User: How can a small protein grip a surface that mixes exposed nonpolar side chains with charges of both signs? The target is an antibiotic biosynthesis monooxygenase from a Rhodospirillaceae bacterium.

Target sequence: MQAAIATLTAKEGAVDDLLAVGQEMAAAVNANEPGCLSYEVFKGEEANTIVFVERYENEAATEAHRNSDHFKTIGARMGPFMAARPAVLRLSDE

Starting minibinder, 69 residues: MKLSDEEIKELIRKAAEYVRENGEVDDELMKKIALAKDGSPDDFKYYFIIQGAAAEGDVDEALELYKKA

Structure prediction before any mutation:
């Protein structure tokens, strides 16, 4: 099992826009990725942040997420709202 | 700066290799990729293209997504 915690920082005034696109990503992942065990987005405790909490069956499922069309296209729509690259903590129980 | 499709693919390949080796996107390579298309150096849409290329190694698909971005 693999997991990721991804923290995205929005430009000032853009956190709600970033969250909305993040919610579209979560819907696409849950609809199209059978190897994804859970995919949730939250507002972070830090100002202007959102946090994705992600769990995958295995490494192949994790790679399928990053290589999916919706990751690339919906992810690109997040870019204009971001103040920095995502901070990603990768986790494994193996 | 204007780069050929082959030069952009090489940058994407290097960025993908960096992710596989280091577990994170190299800021300088991402900025070069962004600037090659008149993008802002803080335009993080290319982060997602680079991560896709690292996962499956399909640089040709990554180039096509880059050209549409």
């Amino acid at each position: 099992m693999q997991a990721a915690i991804a923290t995205l920082t929005a430009k000032e005034g853009a956190v709600d826009d970033l969250l909305a696109v993040g919610q579209e990503m979560a819907a696409a992942v849950n609809a199209n990725e059978p190897g994804c065990l859970s995919y949730e987005v939250f507002k972070g405790e830090e100002a202007n942040t959102i946090v994705f909490v992600e769990r995958y069956e295995n490494e192949a499922a994790t790679e399928a997420h990053r290589n999916s069309d919706h990751f690339k296209t919906i992810g690109a729509r997040m870019g204009p709202f971001m103040a920095a690259r995502p901070a990603v903590l990768r986790l494994s129980d193996e | 700066m204007k780069l050929s499709d082959e030069e952009i693919k090489e940058l994407i390949r290097k960025a993908a290799e960096y992710v596989r080796e280091n577990g994170e996107v190299d800021d300088e390579l991402m900025k070069k990729i962004a600037l090659a298309k008149d993008g802002s150096p803080d335009d993080f849409k290319y982060y997602f293209i680079i991560q896709g290329a690292a996962a499956e190694g399909d640089v040709d698909e990554a180039l096509e997504l880059y050209k549409k971005a």

Advisor: It has to cover the greasy parts while giving nearby polar groups suitable partners. Here the binder's third helix lies across the target's Phe71, Met78 and Met82, with Glu63, Arg66, Lys72 and Arg85 around them. Every structure and outcome is computed, and no binding has been measured.

User: What happens with Val25Ile and Glu56Asn in the binder?

Advisor: This candidate is inferior to the start by the score, and no reliable binding arrangement is predicted. Originally, the backbone of loop residue Val25 hydrogen-bonds to target Arg85, while Glu56, in helix 3, rests against target Asn67. Neither change can be blamed individually.

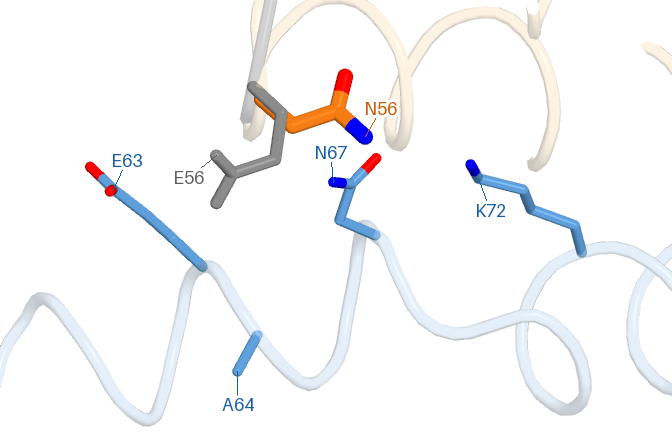
Glu56Asn, laid onto the earlier pose near target Glu63, Asn67 and Lys72, with the old side chain gray, the new orange and target residues blue. In every panel, a dashed line is a polar contact in that particular model; the text goes by what most predictions agree on, which may be fewer bonds.

User: And Phe48Trp with Ala55Glu?

Advisor: Also inferior by the score, with uncertain placement. In helix 3, Phe48 fits against target Phe71, Gly75, Met78 and Met82, and Ala55 against Glu63 and Arg66. Tryptophan may crowd the first patch, or glutamate may repel Glu63.

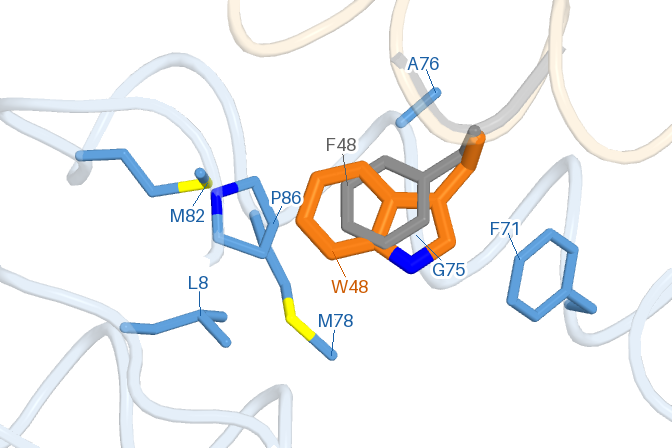
Phe48Trp among target Phe71, Gly75, Met78 and Met82.

User: What about Asp43Trp and Phe44Tyr?

Advisor: The pair is superior by the score and becomes the best design so far. Tyr44, in helix 3, keeps phenylalanine's contacts with target Met82 through Arg85, adds Gly79 and hydrogen-bonds to the Ala83 backbone. Loop residue 43 goes from grazing target Gly79 to grazing Arg85, and binder Asp42 gains a salt bridge to target Lys11. Fuller coverage may help, though credit belongs to both changes together.

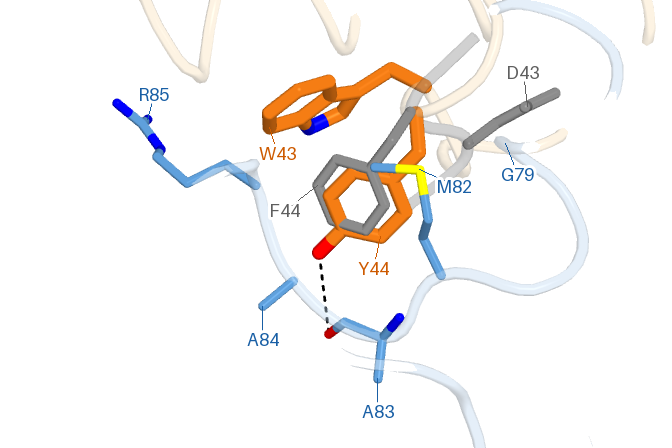
Phe44Tyr and Asp43Trp beside target Gly79 and Met82 through Arg85.

User: Building on that, Tyr44Glu and Glu56Asn?

Advisor: By the score this is far inferior, and the model cannot place it reliably. Glutamate replaces the ring covering target Met82 through Arg85, a plausible cost, although the residue against target Asn67 changes too.

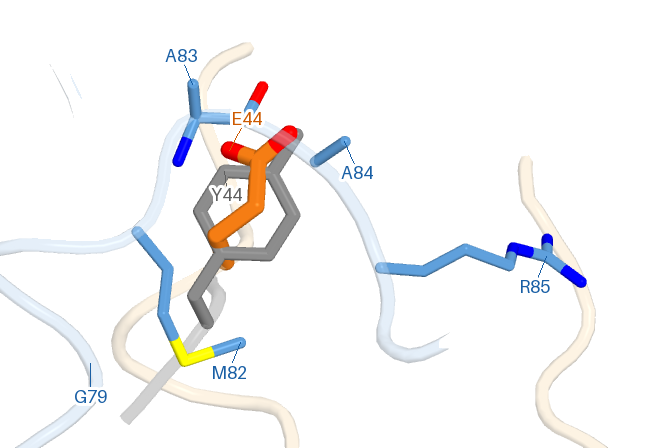
Tyr44Glu near target Met82, Ala83 and Arg85.

User: How do Glu56Arg and Glu61Phe fare?

Advisor: They are far inferior by the score. Arg56 adds a backbone hydrogen bond with target Asn67 and a salt bridge to Asp69, but approaches the positive Lys72. In helix 4, Phe61 merely leans on that lysine, where glutamate forms a salt bridge. The binder's Glu24 bridge and Tyr44 hydrogen bond also vanish, so losses may outweigh gains.

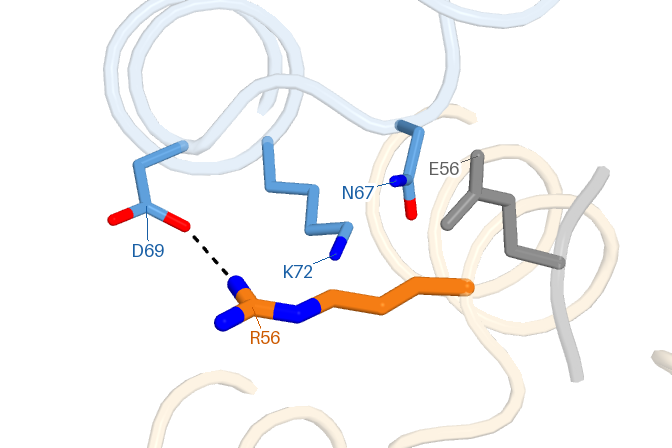
Glu56Arg with target Asn67, Asp69 and Lys72.

User: Tyr47Met with Gln51Tyr?

Advisor: The score puts this below the best design so far. Both sit in helix 3: methionine retains the contact with target Pro86, and Tyr51 adds Arg66 to glutamine's contact with Phe71. These contacts do not explain the inferior result.

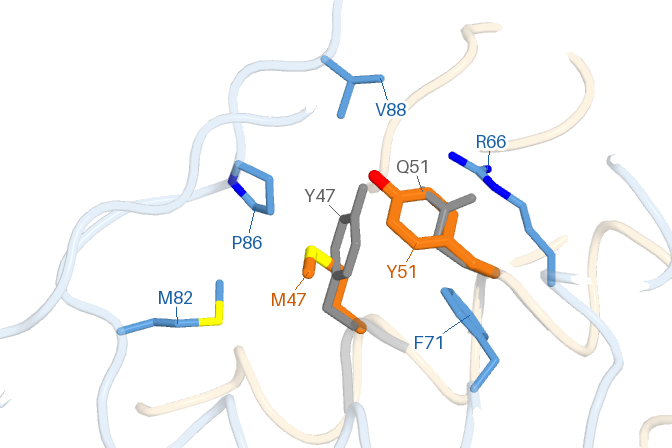
Gln51Tyr and Tyr47Met near target Arg66, Phe71 and Pro86.

User: What do Glu24Leu and Phe48Tyr do?

Advisor: They give a far inferior candidate by the score. Leu24, in a loop, only brushes target Arg85, losing glutamate's salt bridge. Tyr48 loses touch with target Met82, and its hydroxyl may suit this nonpolar patch poorly. Either could matter.

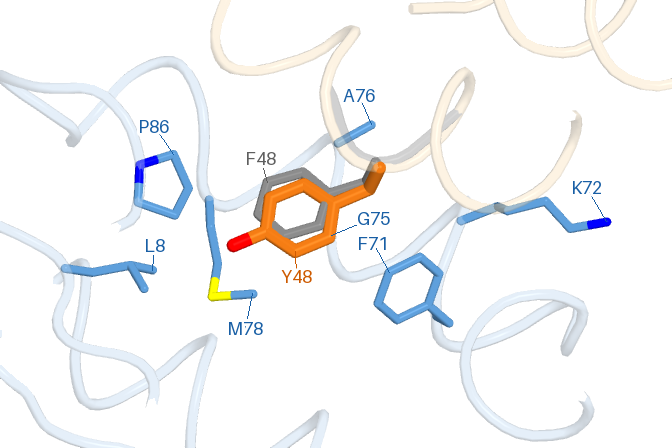
Phe48Tyr beside target Phe71, Gly75 and Met78.

User: And Leu35Ile alone?

Advisor: It is about level by the score and is not kept. Neither side chain at this helix 2 position touches the target consistently, and the two are chemically similar.

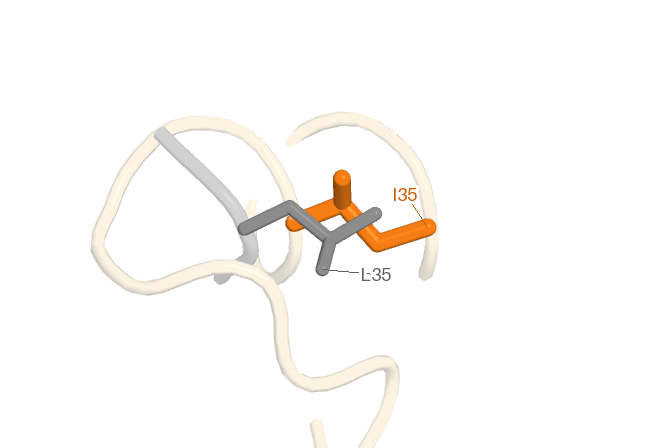
Leu35Ile, with no target residue close enough to draw.

User: Gly23Tyr together with Val25Gln?

Advisor: Far inferior by the score, with no dependable predicted complex. Beforehand, Gly23 skims target Arg90 and the Val25 backbone bonds to Arg85. Replacing a flexible glycine or a nonpolar valine might reshape this loop.

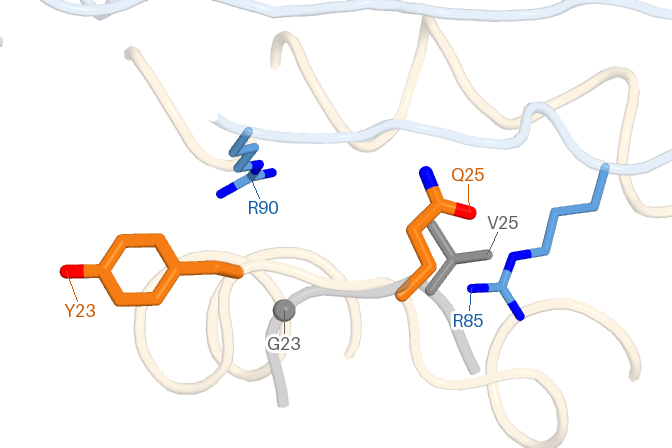
Gly23Tyr and Val25Gln near target Arg85 and Arg90.

User: What about Tyr47Arg and Glu56Asp?

Advisor: This candidate is far inferior by the score, and its docking is unresolved. A charged chain replaces the ring on target Pro86, and the acid against Asn67 shortens. Either could weaken the packing.

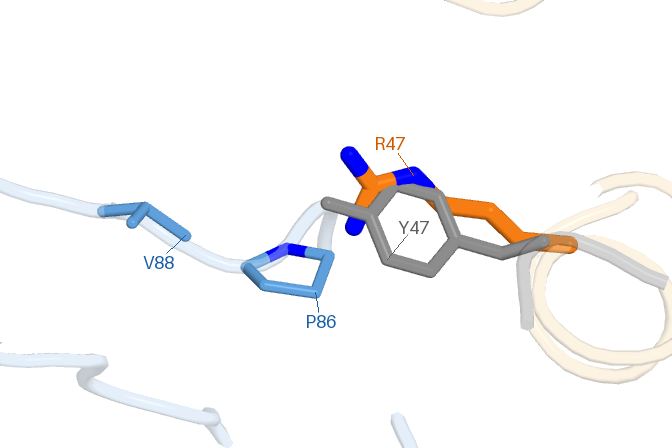
Tyr47Arg beside target Pro86 and Val88.

User: Lys45Met and Glu56Leu?

Advisor: Again the score is far inferior, and no trustworthy arrangement emerges. Lys45, in helix 3, and Glu56 previously lie against target Ala76 and Asn67. Both turn nonpolar, which perhaps suits these edges of the site poorly.

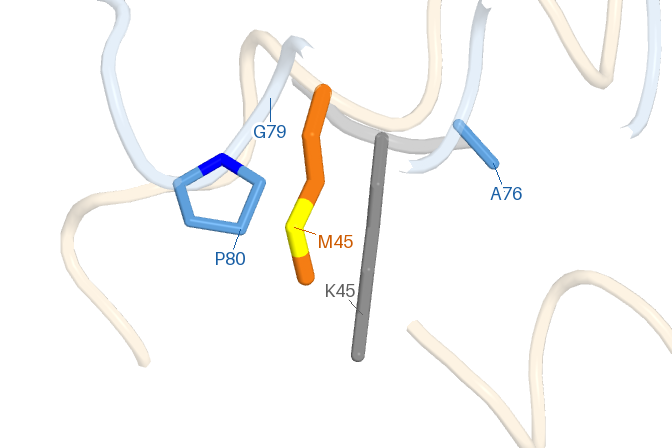
Lys45Met near target Ala76, Gly79 and Pro80.

User: How about Val25Ile with Ala55Val?

Advisor: This is superior by the score and is now the best design so far. Ile25 preserves the backbone bond to target Arg85. Ala55 at this stage touches only target Arg66, whereas valine also reaches Glu63 and Asn67. That snugger fit may offset the loss of the binder's Glu24 salt bridge and Tyr44 hydrogen bond, but neither change is isolated.

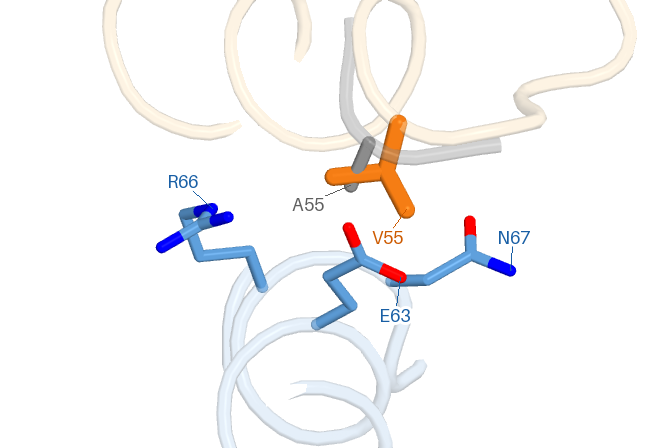
Ala55Val against target Glu63, Arg66 and Asn67.

User: From there, Tyr44Glu by itself?

Advisor: It is far inferior by the score. This single change leaves the binder without a credible placement, suggesting that target Gly79 and Met82 through Arg85 need a broad ring over them, which a small charged group cannot replace.

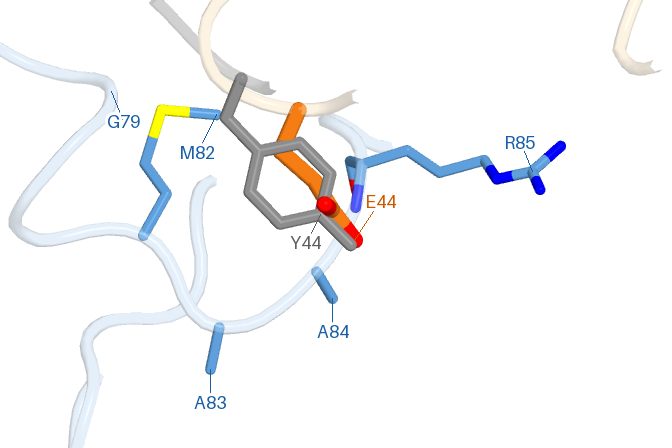
Tyr44Glu facing target Gly79 and Met82 through Arg85.

User: And Glu56Asn by itself?

Advisor: Superior by the score, so it joins the best design so far. Glu56 has no steady contact by now, while asparagine packs against target Asn67 and hydrogen-bonds to it, as two amides readily can. The inferior first candidate also has Ile25 and Asn56, so the benefit apparently depends on the surrounding residues.

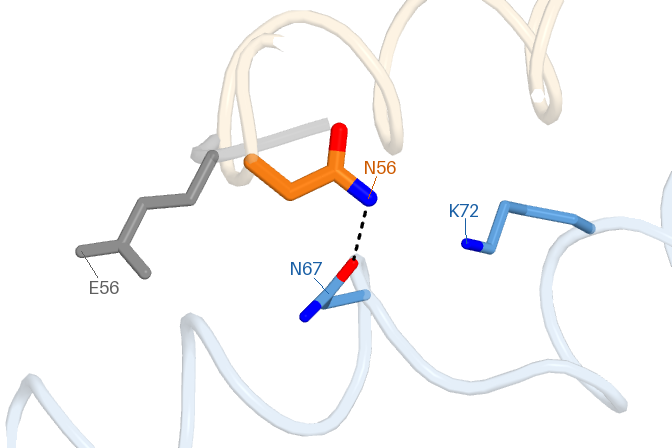
Glu56Asn near target Asn67 and Lys72.

User: What of Tyr44Glu with Phe48Tyr?

Advisor: The score rates it far inferior, and its position on the target is uncertain. Both rings touching target Met82 are altered. Tyr44Glu is already damaging alone, so this says little about Tyr48.

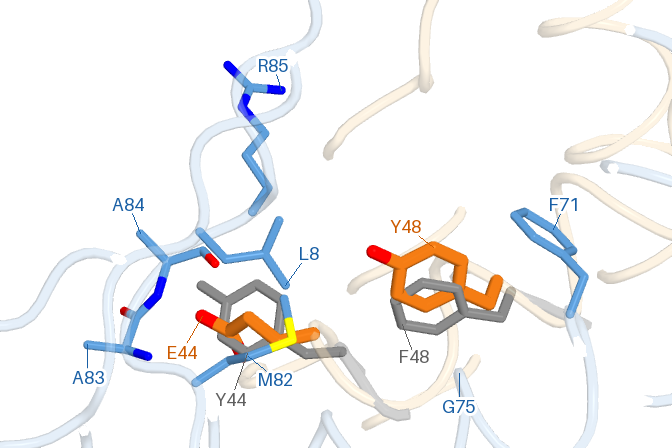
Phe48Tyr and Tyr44Glu near target Phe71, Met82 and Arg85.

User: Asp38Thr and Gln51Glu?

Advisor: They are inferior by the score. Glu51 stays against target Phe71 and gains a salt bridge to Arg66, while position 38, in helix 2, makes no lasting contact either way. The new bridge is not enough to carry the pair.

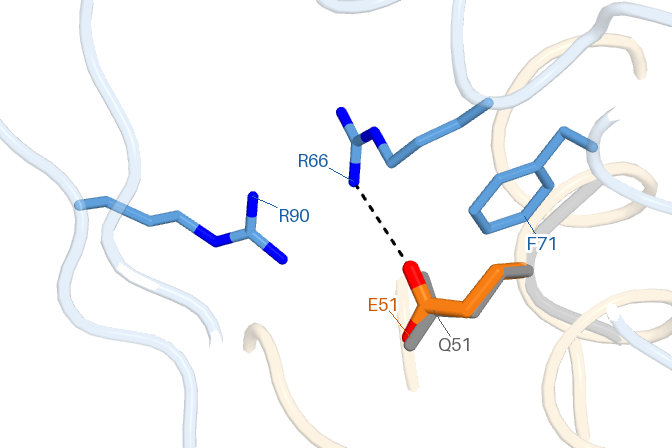
Gln51Glu with target Arg66, Phe71 and Arg90.

User: And Asp38Thr alone?

Advisor: That too is inferior by the score, so it could account for the previous result. Target contacts offer no explanation, though an effect on the binder's own fold is possible.

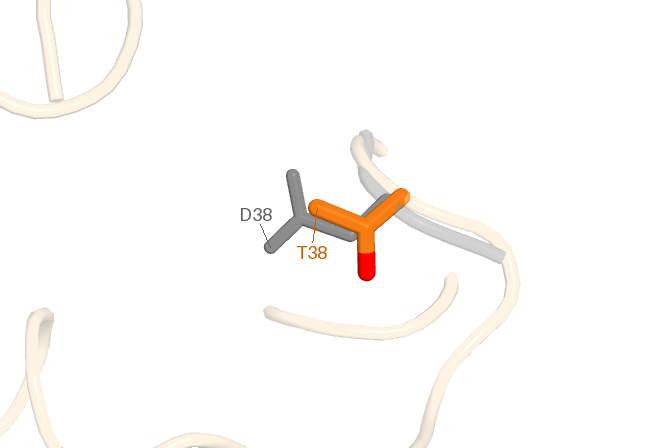
Asp38Thr, with no target residue within drawing range.

User: What does Lys32Ala do?

Advisor: By the score it is inferior, even though binder Tyr44 regains its hydrogen bond to target Ala83. Neither residue at this helix 2 position steadily meets the target, and the cause is unclear.

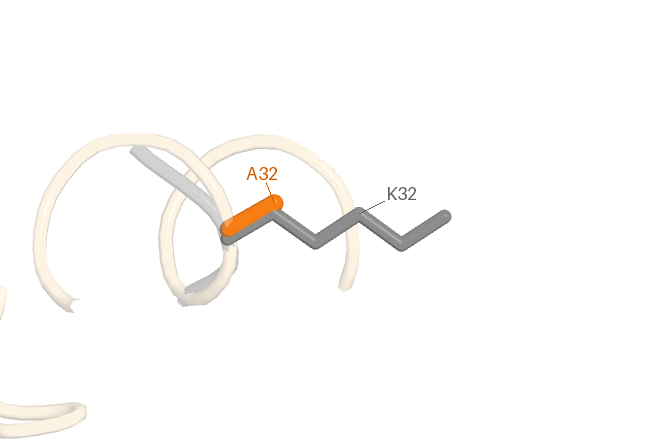
Lys32Ala, with no target residue near enough to show.

User: Lys31Ile with Gln51Glu?

Advisor: This candidate is inferior by the score. Glu51 again bridges to target Arg66 and touches Phe71, while position 31, in helix 2, has no stable target contact before or after. Placing a charge against Phe71 may be costly, but Gln51Glu never appears alone.

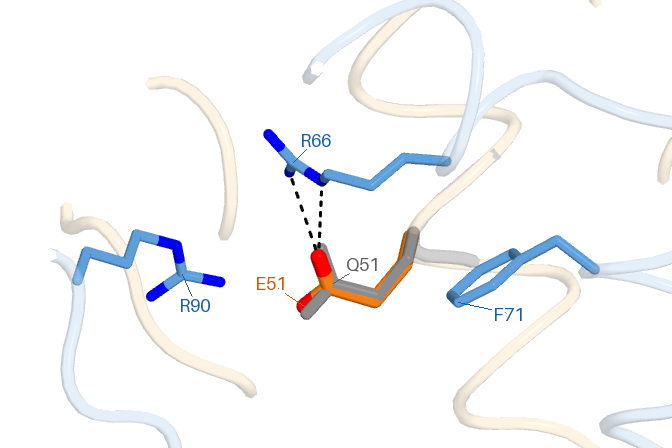
Gln51Glu beside target Arg66 and Phe71.

User: Which design is best overall?

Advisor: The one carrying Val25Ile, Asp43Trp, Phe44Tyr, Ala55Val and Glu56Asn. It is far superior to the start by the score, and its interface is predicted with confidence.

Final sequence: MKLSDEEIKELIRKAAEYVRENGEIDDELMKKIALAKDGSPDWYKYYFIIQGAAVNGDVDEALELYKKA

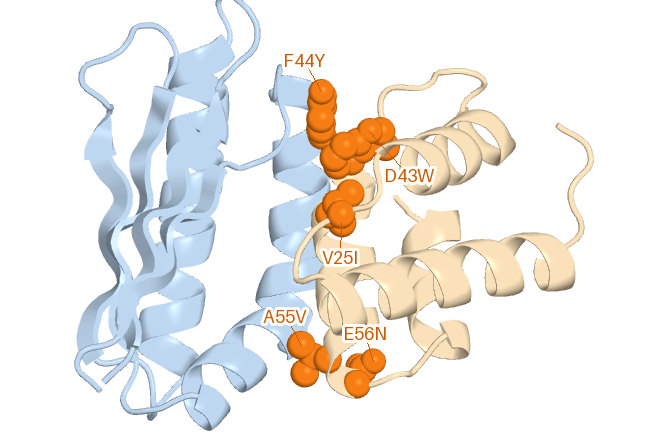
The whole final complex, with the target pale blue, the binder pale orange and side chains that differ from the start as orange spheres.

User: So what does this target want from a binder?

Advisor: The predictions favor a helix with an aromatic core: Tyr44 over target Gly79 and Met82 through Arg85, Phe48 against Phe71, Gly75, Met78 and Met82, and Tyr47 on Pro86. The evidence is clearest at position 44, since the other two change only in pairs. Further along, they favor neutral side chains, with Gln51 on target Phe71, a compact Val55 against Glu63, Arg66 and Asn67, and, in that setting, Asn56 bonding to Asn67.

At the rim, the favored design pairs binder Asp42 with target Lys11 and binder Glu61 with target Lys72. Binder Trp43 and the Ile25 backbone hold target Arg85.

The predictions argue against glutamate at position 44 and, less directly, against enlarging Phe48 or stripping charges from the rim. An added salt bridge does not guarantee a superior score, and even changes away from the interface, such as Lys32Ala and Asp38Thr, can carry a cost.